# Design review: a minibinder for Anaeramoeba H/ACA ribonucleoprotein complex subunit 2

The target is H/ACA ribonucleoprotein complex subunit 2 from Anaeramoeba.

Target sequence: MTTNTEEKVPERIMVPFAEPLAGKKLTKRVLKIVRKAQESKHLFRGVKEVQKALRKKNTGLCLIAADVSPMDVISHLPVTCENFSVPYLFIPSKTDLGTAAKTRRSTCCVLISPKDDPKYFKHYEKCLNETIALQKPSDNDIEF

Starting binder: STKYLIEYLVNFYINYSRYIISVIESLSSRERRRRLIRYLRRFTRLFLKAYKALVEEYIRENQ

Computed backbone of the complex, before any changes:
């Protein structure tokens, strides 16, 4: 069972700017929160809703699917999120994101809103903190 | 046509890189600026790769 999936169509095309990209464990955790946020109406789905929410200064965690084509559909999202100080995280599959967000089609991005429920907020904050940690490069990687 | 795609790609790159630069200039956080500078570099490399491929295709179409 090494199918590993090598013959899958390869993920083929994750956008090259998919940084930070969630690993397998973080992907599972953020998708769980997407499902809970959708059930409680704390989820914005799709580029138009997410951009509108960011312009209205909503806070949250933005998830962006890395396998979107054409890439200019999502290429502005990291820049917009940085402009509004919202953490963002790429995940591998728009289909998985759409399933978690309960849309009929795949979804290229969502914004997860915080919510006062203690259990929800604890899981949300954990994912948010892991995302923020992934966005901090090592100091010695940079140069100027 | 391929020529149209080249014109679209160049215009998209110019307009969007200007937007990225304007956001970089407005940010006070060094860490966020660094992330956007890295993003802009990656975006530019993608543009150059796509541009080169389209120019090569345009040349083939006109031989």
């Amino acid at each position: 069972m090494t199918t590993n999936t090598e013959e899958k169509v390869p993920e083929r095309i994750m956008v090259p700017f998919a940084e930070p990209l969630a690993g397998k464990k973080l992907t599972k955790r953020v998708l769980k929160i997407v499902r809970k946020a959708q059930e409680s109406k704390h989820l914005f789905r799709g580029v138009k809703e997410v951009q509108k929410a960011l312009r209205k200064k909503n806070t949250g965690l933005c998830l962006i699917a890395a396998d979107v084509s054409p890439m200019d559909v999502i290429s502005h999202l990291p820049v917009t999120c940085e402009n509004f100080s919202v953490p963002y995280l790429f995940i591998p599959s728009k289909t998985d994101l759409g399933t978690a967000a309960k849309t009929r089609r795949s979804t290229c991005c969502v914004l997860i809103s915080p919510k006062d429920d203690p259990k929800y907020f604890k899981h949300y904050e954990k994912c948010l903190n892991e995302t923020i940690a992934l966005q901090k490069p090592s100091d010695n990687d940079i140069e100027f | 046509s391929t020529k149209y795609l080249i014109e679209y790609l160049v215009n998209f790159y110019i307009n969007y890189s200007r937007y990225i630069i304007s956001v970089i200039e407005s940010l006070s956080s060094r860490e966020r600026r660094r992330r956007l500078i890295r993003y802009l570099r990656r975006f530019t490399r993608l543009f150059l790769k796509a541009y080169k491929a389209l120019v090569e295709e345009y040349i083939r179409e006109n031989q």

All structures and outcomes here are computed predictions, and none has been checked by measurement.

## Trial 1: R35W/R42H

Binder Arg35 forms a salt bridge with target Glu82 and hydrogen-bonds to the target's Gln135 backbone, while binder Arg42, also on helix 2, pairs with target Glu19. The predicted effect of R35W/R42H on binding is unfavorable. The variant has no reliable placement on the target. Removing positive partners for the glutamates is a plausible cause, and the starting binder remains the working design.

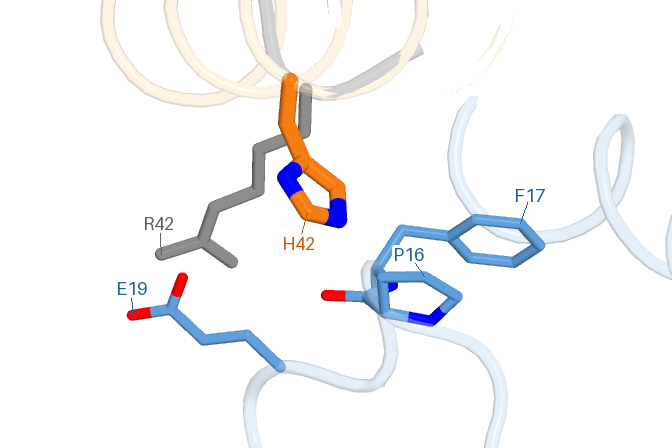
R42H overlaid on the earlier pose, with the old side chain gray, the new one orange, and target Pro16, Phe17 and Glu19 blue. Throughout, dashed lines are the polar contacts of just the one model drawn; the text follows the consensus of the predictions, so the two can differ.

## Trial 2: F12Y/Y19N/L36Q

On binder helix 1, Phe12 rests against target Asp72 and Tyr19 against target Val79; on helix 2, Leu36 covers target Val79 and Glu82. Under F12Y/Y19N/L36Q, the modelled interface becomes neither clearly stronger nor weaker. The binder shifts: its Tyr12 meets target Phe17 and Met71, its Asn19 grazes target His76, and its Gln36 lies against target Val79 and hydrogen-bonds to that backbone. New contacts may offset those lost. The mutations are not kept.

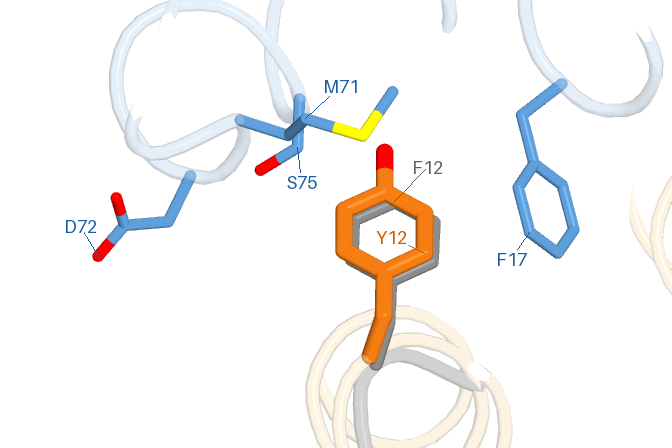
F12Y near target Phe17, Met71, Asp72 and Ser75, with the old binder overlaid on the new pose.

## Trial 3: L5D/Y16E

On binder helix 1, Leu5 has no steady partner, while Tyr16 lies against target Ser75 and His76 and hydrogen-bonds to their backbone. If we introduce L5D/Y16E, we expect much tighter binding. Binder Asp5 remains free, and Glu16 touches and hydrogen-bonds to target Ser75. A flexible acceptor may suit this polar spot better than a bulky ring, although neither mutation is tested alone. This becomes the working design.

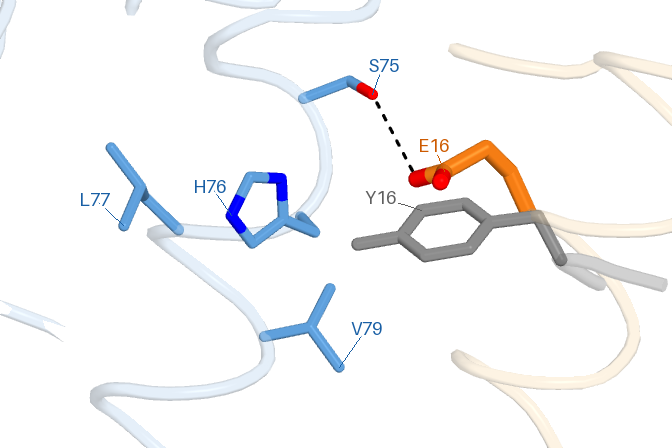
Y16E beside target Ser75, His76, Leu77 and Val79.

## Trial 4: L36E/R41L

Binder Leu36 sits against target Val79 and Glu82, whereas Arg41, further along helix 2, makes no lasting contact. L36E/R41L yields a binder predicted to hold the target much more loosely. No dependable bound arrangement emerges, possibly because binder Glu36 would put a negative charge beside target Glu82. The working design stands.

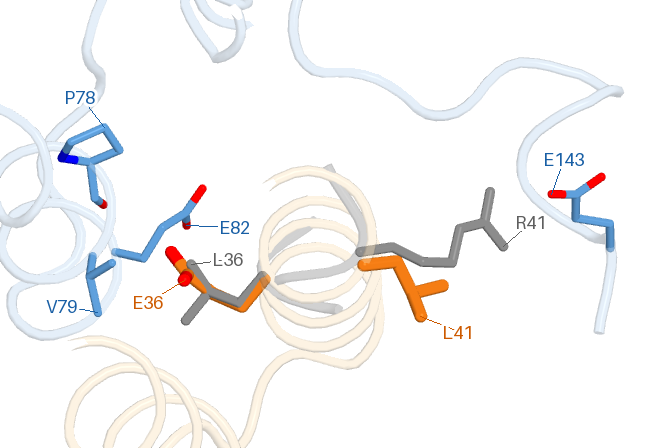
L36E/R41L overlaid on the earlier pose, near target Pro78, Val79, Glu82 and Glu143.

## Trial 5: I20V/R32H

Binder Ile20, on helix 1, contacts target Val79; binder Arg32, on helix 2, touches target Ser85 and forms a salt bridge with target Glu82. Against the working design, I20V/R32H likely loses on predicted binding. In a shifted pose, binder Val20 only brushes target Val79, binder Val23 leaves it, and binder His32 scarcely reaches target Asn83. Thinner packing and the lost charge pair could both contribute. Neither mutation is kept.

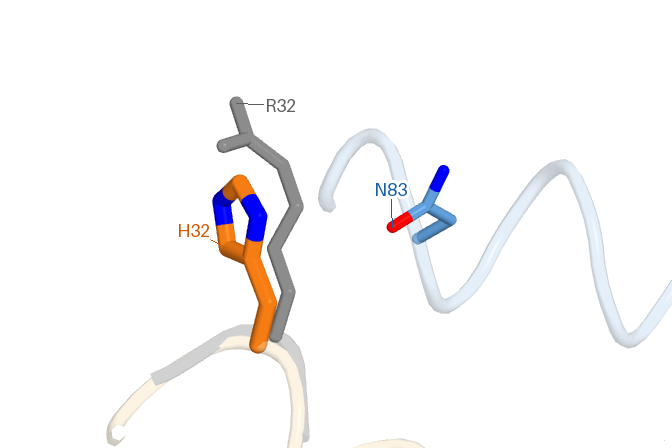
R32H near target Asn83, with the old binder overlaid on the new pose.

## Trial 6: E31F/R32H

Binder Glu31 skims target Gln135 and Lys136, and its neighbor Arg32 pairs with target Glu82. The computed verdict on E31F/R32H is a greatly impaired binder. Neither new side chain holds a contact. The binder moves, and its Arg42 picks up target Glu82, but hydrogen bonds to target Asp72 and Thr80 disappear. Both R32H variants lose, which suggests that the arginine helps set the pose. The working design is unchanged.

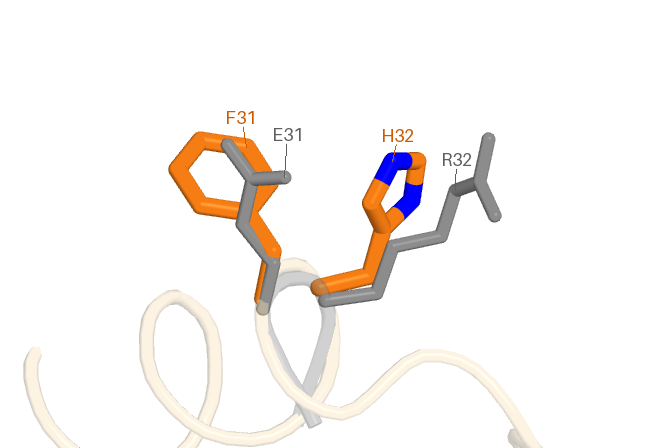
E31F/R32H, with the old binder overlaid on the new pose and no target residue close enough to draw.

## Trial 7: F12Y/E16D

Binder Phe12 nestles against target Met71, Asp72 and Ser75, and binder Glu16 hydrogen-bonds to that serine. The modelled effect of F12Y/E16D on binding is unfavorable. Both new residues hydrogen-bond to target Ser75, but binder Asp16 no longer packs against it and binder Tyr12 lacks the contact with target Met71. The added hydrogen bond apparently does not repay the lost packing, and the variant is dropped.

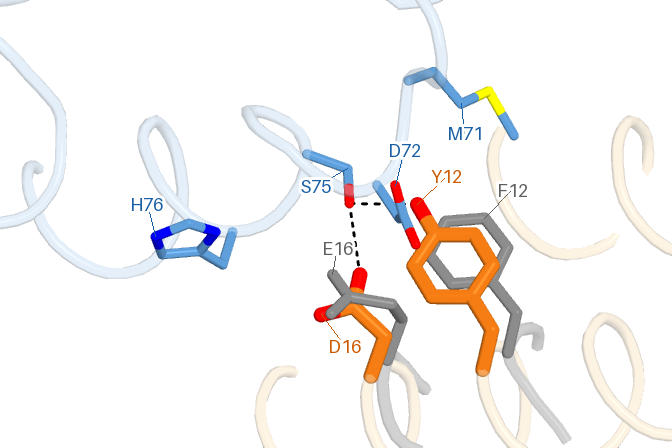
F12Y/E16D beside target Met71, Asp72, Ser75 and His76.

## Trial 8: Y19L/L36Y

Binder Tyr19 covers target His76 and Val79 and hydrogen-bonds to target Thr80; binder Leu36 adjoins target Val79 and Glu82. Under Y19L/L36Y, the interface is predicted to become far weaker. The binder's position is left uncertain. Leucine cannot supply the tyrosine's hydrogen bond, and a ring at binder position 36 may crowd the target helix. Neither mutation carries forward.

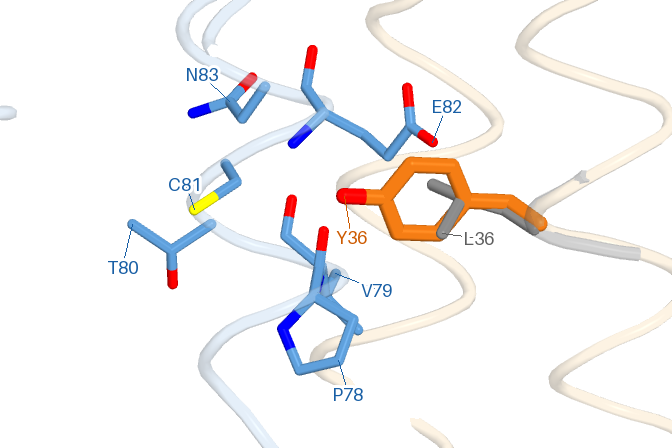
L36Y overlaid on the earlier pose, beside target Pro78 through Asn83.

## Trial 9: Y8R/F12L/L36E

Binder Tyr8, on helix 1, hydrogen-bonds to target Asp72. Binder Phe12 contacts target Met71, Asp72 and Ser75, and binder Leu36 contacts target Val79 and Glu82. If we introduce Y8R/F12L/L36E, we expect much looser binding. No convincing complex forms in the prediction. As in trial 4, repulsion from target Glu82 is a candidate, here confounded with the loss of both aromatic rings. The working design stays.

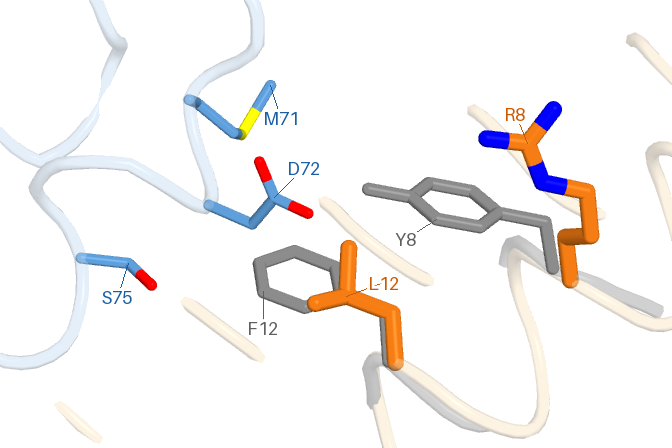
Y8R/F12L overlaid on the earlier pose, near target Met71, Asp72 and Ser75.

## Trial 10: R30E/R42Q

On binder helix 2, Arg30 has no stable target contact, and Arg42 forms a salt bridge with target Glu19. R30E/R42Q yields a binder predicted to be tighter. Binder Gln42 keeps that partner through a neutral hydrogen bond, while binder Glu30 stays out of the interface. These contacts do not explain the gain. Both mutations enter the working design.

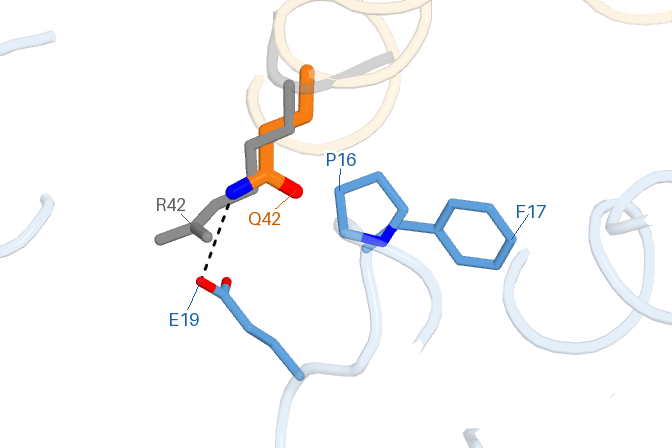
R42Q beside target Pro16, Phe17 and Glu19.

## Trial 11: Q42R/L46R/E57Q

Along binder helix 2, Gln42 hydrogen-bonds to target Glu19, Leu46 rests on target Pro16 and Met71, and Glu57 has no regular partner. Against the working design, Q42R/L46R/E57Q likely wins on predicted binding.

The pose changes, so the binder's restored Arg42 now pairs with target Glu82 and hydrogen-bonds to target Tyr88. Binder Arg46 bonds to the target's Pro16 backbone and lies against target Glu19, binder Phe12 gains target Phe17, and binder Gln57 stays free. The arginines may help by serving separate acidic sites, though no mutation is isolated. This becomes the working design.

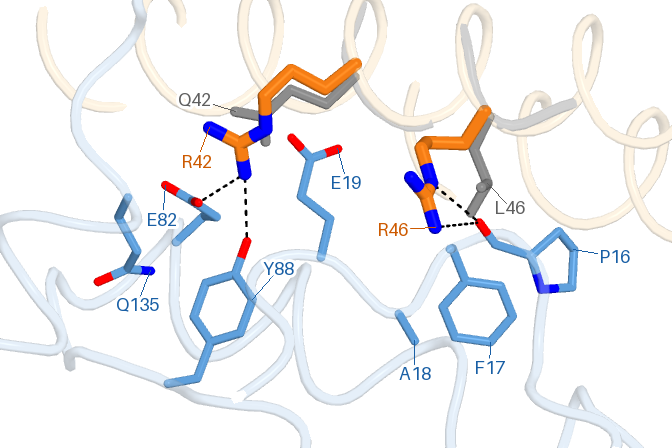
Q42R/L46R near target Pro16, Glu19, Glu82 and Tyr88, with the old binder overlaid on the new pose.

## Trial 12: V23L/L36T/R42F

Binder Val23, on helix 1, touches target Val79. Binder Leu36 now meets target Glu82 and Asn83, and binder Arg42 links target Glu82 and Tyr88. The computed verdict on V23L/L36T/R42F is a severely impaired binder. Its docking is unresolved. Phenylalanine cannot replace arginine's polar bonds, and threonine is shorter than leucine and less suited to a helix, so several causes are possible. The variant is set aside.

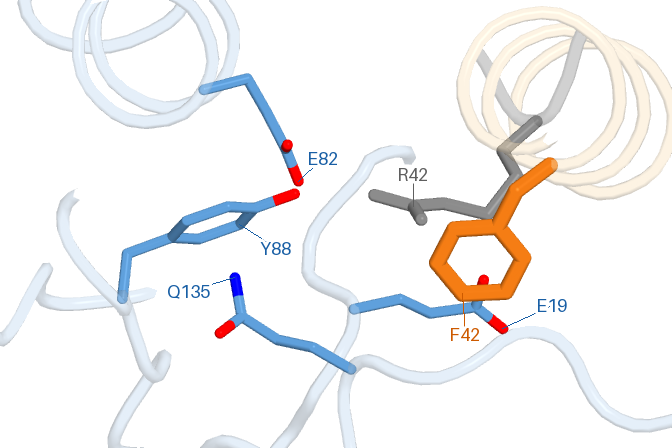
R42F with target Glu19, Glu82, Tyr88 and Gln135.

## Trial 13: E16D/R46L

Binder Glu16 hydrogen-bonds to target Ser75 and His76, while binder Arg46 engages the target's Pro16 backbone and Glu19. The predicted effect of E16D/R46L on binding is strongly unfavorable. Binder Asp16 retains only the bond to target Ser75, and binder Leu46 simply rests on target Pro16. The binder also shifts, separating its Phe12 from target Phe17. Losing polar anchors on both helices probably matters. The working design is retained.

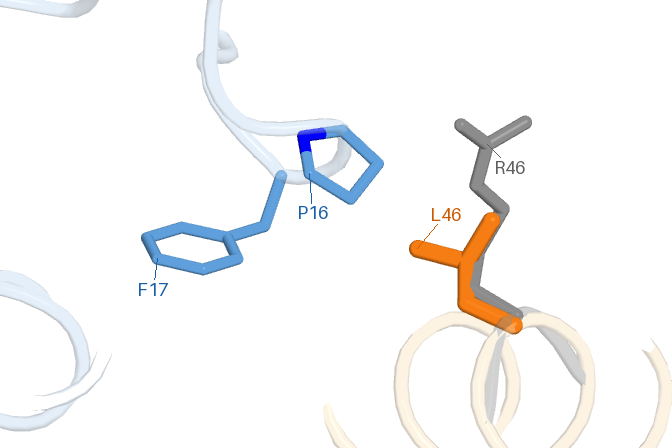
R46L near target Pro16 and Phe17, with the old binder overlaid on the new pose.

## Trial 14: E16D/R38P

Binder Glu16 spans target Ser75 and His76; binder Arg38, within helix 2, only grazes target Pro137. Under E16D/R38P, the modelled interface becomes much weaker. Binder Asp16 again reaches only the serine, and binder Pro38 has no steady contact. The binder's Arg32 and Arg35 lose backbone bonds to target Asn83 and Glu82, respectively. Proline lacks the amide hydrogen that a helix needs and may disturb this stretch. Neither mutation is kept.

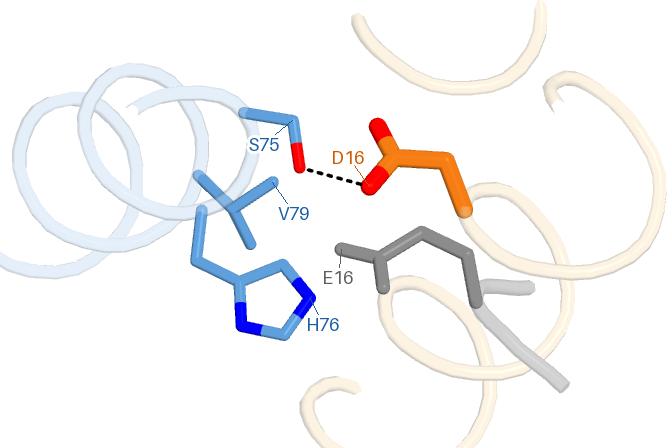
E16D beside target Ser75, His76 and Val79.

## Trial 15: E16I/R46K

Binder Glu16 bonds to target Ser75 and His76, and binder Arg46 to the target's Pro16 backbone. If we introduce E16I/R46K, we expect looser binding. Binder Ile16 touches both of the glutamate's partners and binder Lys46 touches target Glu19, but the hydrogen bonds are gone. Binder Val23 also leaves target Val79. Packing alone seems a poor substitute for those bonds, and the working design stands.

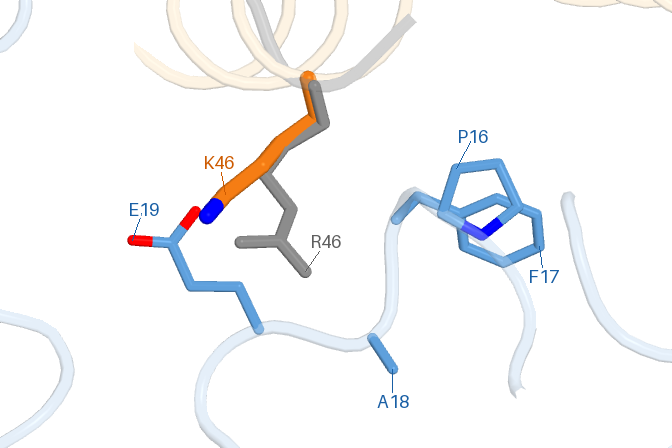
R46K beside target Pro16, Phe17, Ala18 and Glu19.

## Trial 16: R38N/R41V

Binder Arg38 skims target Pro137, and binder Arg41 leans on target Phe144, at the end of the chain. R38N/R41V yields a binder predicted to be roughly equivalent to the working design. Binder Asn38 and Val41 meet target Asp141 and Ile142, respectively, while binder Arg42 loses its bond to target Tyr88. The target's tail appears to accommodate different side chains. The mutations are not adopted.

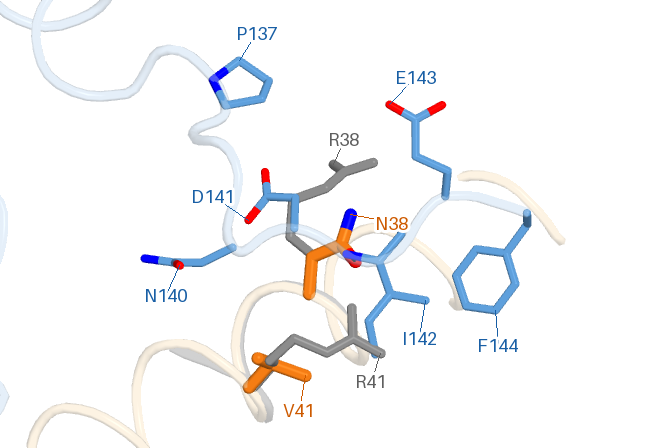
R38N/R41V beside target Pro137 and Asn140 through Phe144.

## Trial 17: I20Y/A50Y

Binder Ile20 sits on target Val79, and binder Ala50, on helix 2, just reaches target Pro16. Against the working design, I20Y/A50Y likely loses heavily on predicted binding. Binder Tyr20 keeps target Val79 and adds a bond to the target's Ser75 backbone, while binder Tyr50 settles against target Pro16. Binder Arg35 loses its bond to target Asn83. The contacts do not explain so large a loss, though the added bulk may strain the fit. The variant is dropped.

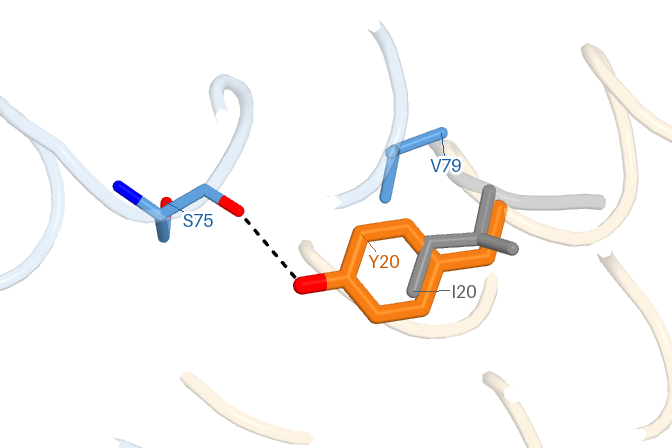
I20Y beside target Ser75 and Val79.

## Trial 18: Y19R/R35E

Binder Tyr19 covers target His76 and Val79. Binder Arg35 hydrogen-bonds to target Ser85 and the backbone of target Glu82 and Asn83. The computed verdict on Y19R/R35E is a greatly impaired binder. No trustworthy pose is found. Glutamate cannot donate hydrogen bonds to backbone carbonyls, and arginine may cover the valine less well than a ring does. The working design is unchanged.

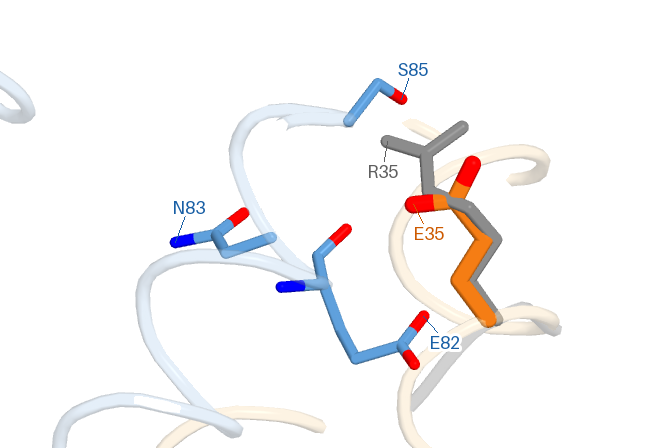
R35E overlaid on the earlier pose, near target Glu82, Asn83 and Ser85.

## The resulting design

The best design comes from trial 11 and is predicted to bind far better than the start, with a confidently modelled interface. It carries L5D/Y16E/R30E/L46R/E57Q, with position 42 back at arginine.

Final binder: STKYDIEYLVNFYINESRYIISVIESLSSEERRRRLIRYLRRFTRRFLKAYKALVEQYIRENQ

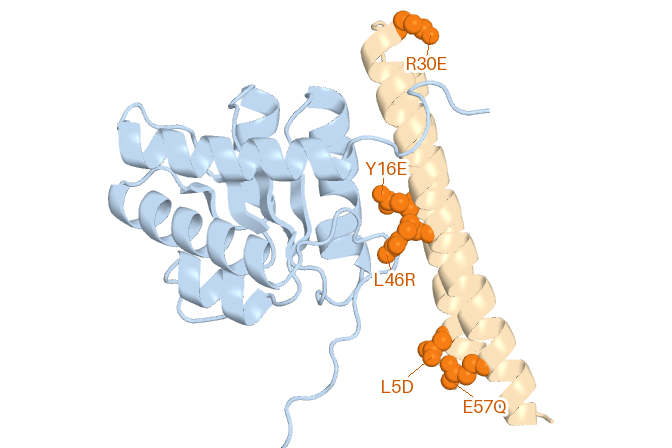
The whole final complex, with the target pale blue, the binder pale orange and side chains that differ from the start as orange spheres.

## What this target wants from a binder

Because mutations come in groups, preferences at single positions are inferences. On binder helix 1, the predictions favor Glu16, an acceptor long enough to reach both target Ser75 and His76. Nonpolar packing surrounds it: binder Tyr8 and Phe12 cover the target's Met71 and Phe17 patch, while binder Tyr19, Ile20 and Val23 join Tyr39 of helix 2 around target Val79.

On binder helix 2, they favor arginines that reach acidic side chains and backbone carbonyls: Arg32 and Arg35 around target Glu82 to Ser85, Arg42 at target Glu82 and Tyr88, and Arg46 at target Pro16 and Glu19. Binder Arg45 also pairs with that last glutamate, but is untested. Leucine suits binder position 36, although a variant containing glutamine ties. Binder positions 38 and 41 tolerate asparagine and valine.

The predictions argue against binder variants with aspartate or isoleucine at 16, valine or tyrosine at 20, histidine at 32, or glutamate, tyrosine or threonine at 36. They also disfavor replacing binder Arg35 or Arg46, or placing proline within helix 2.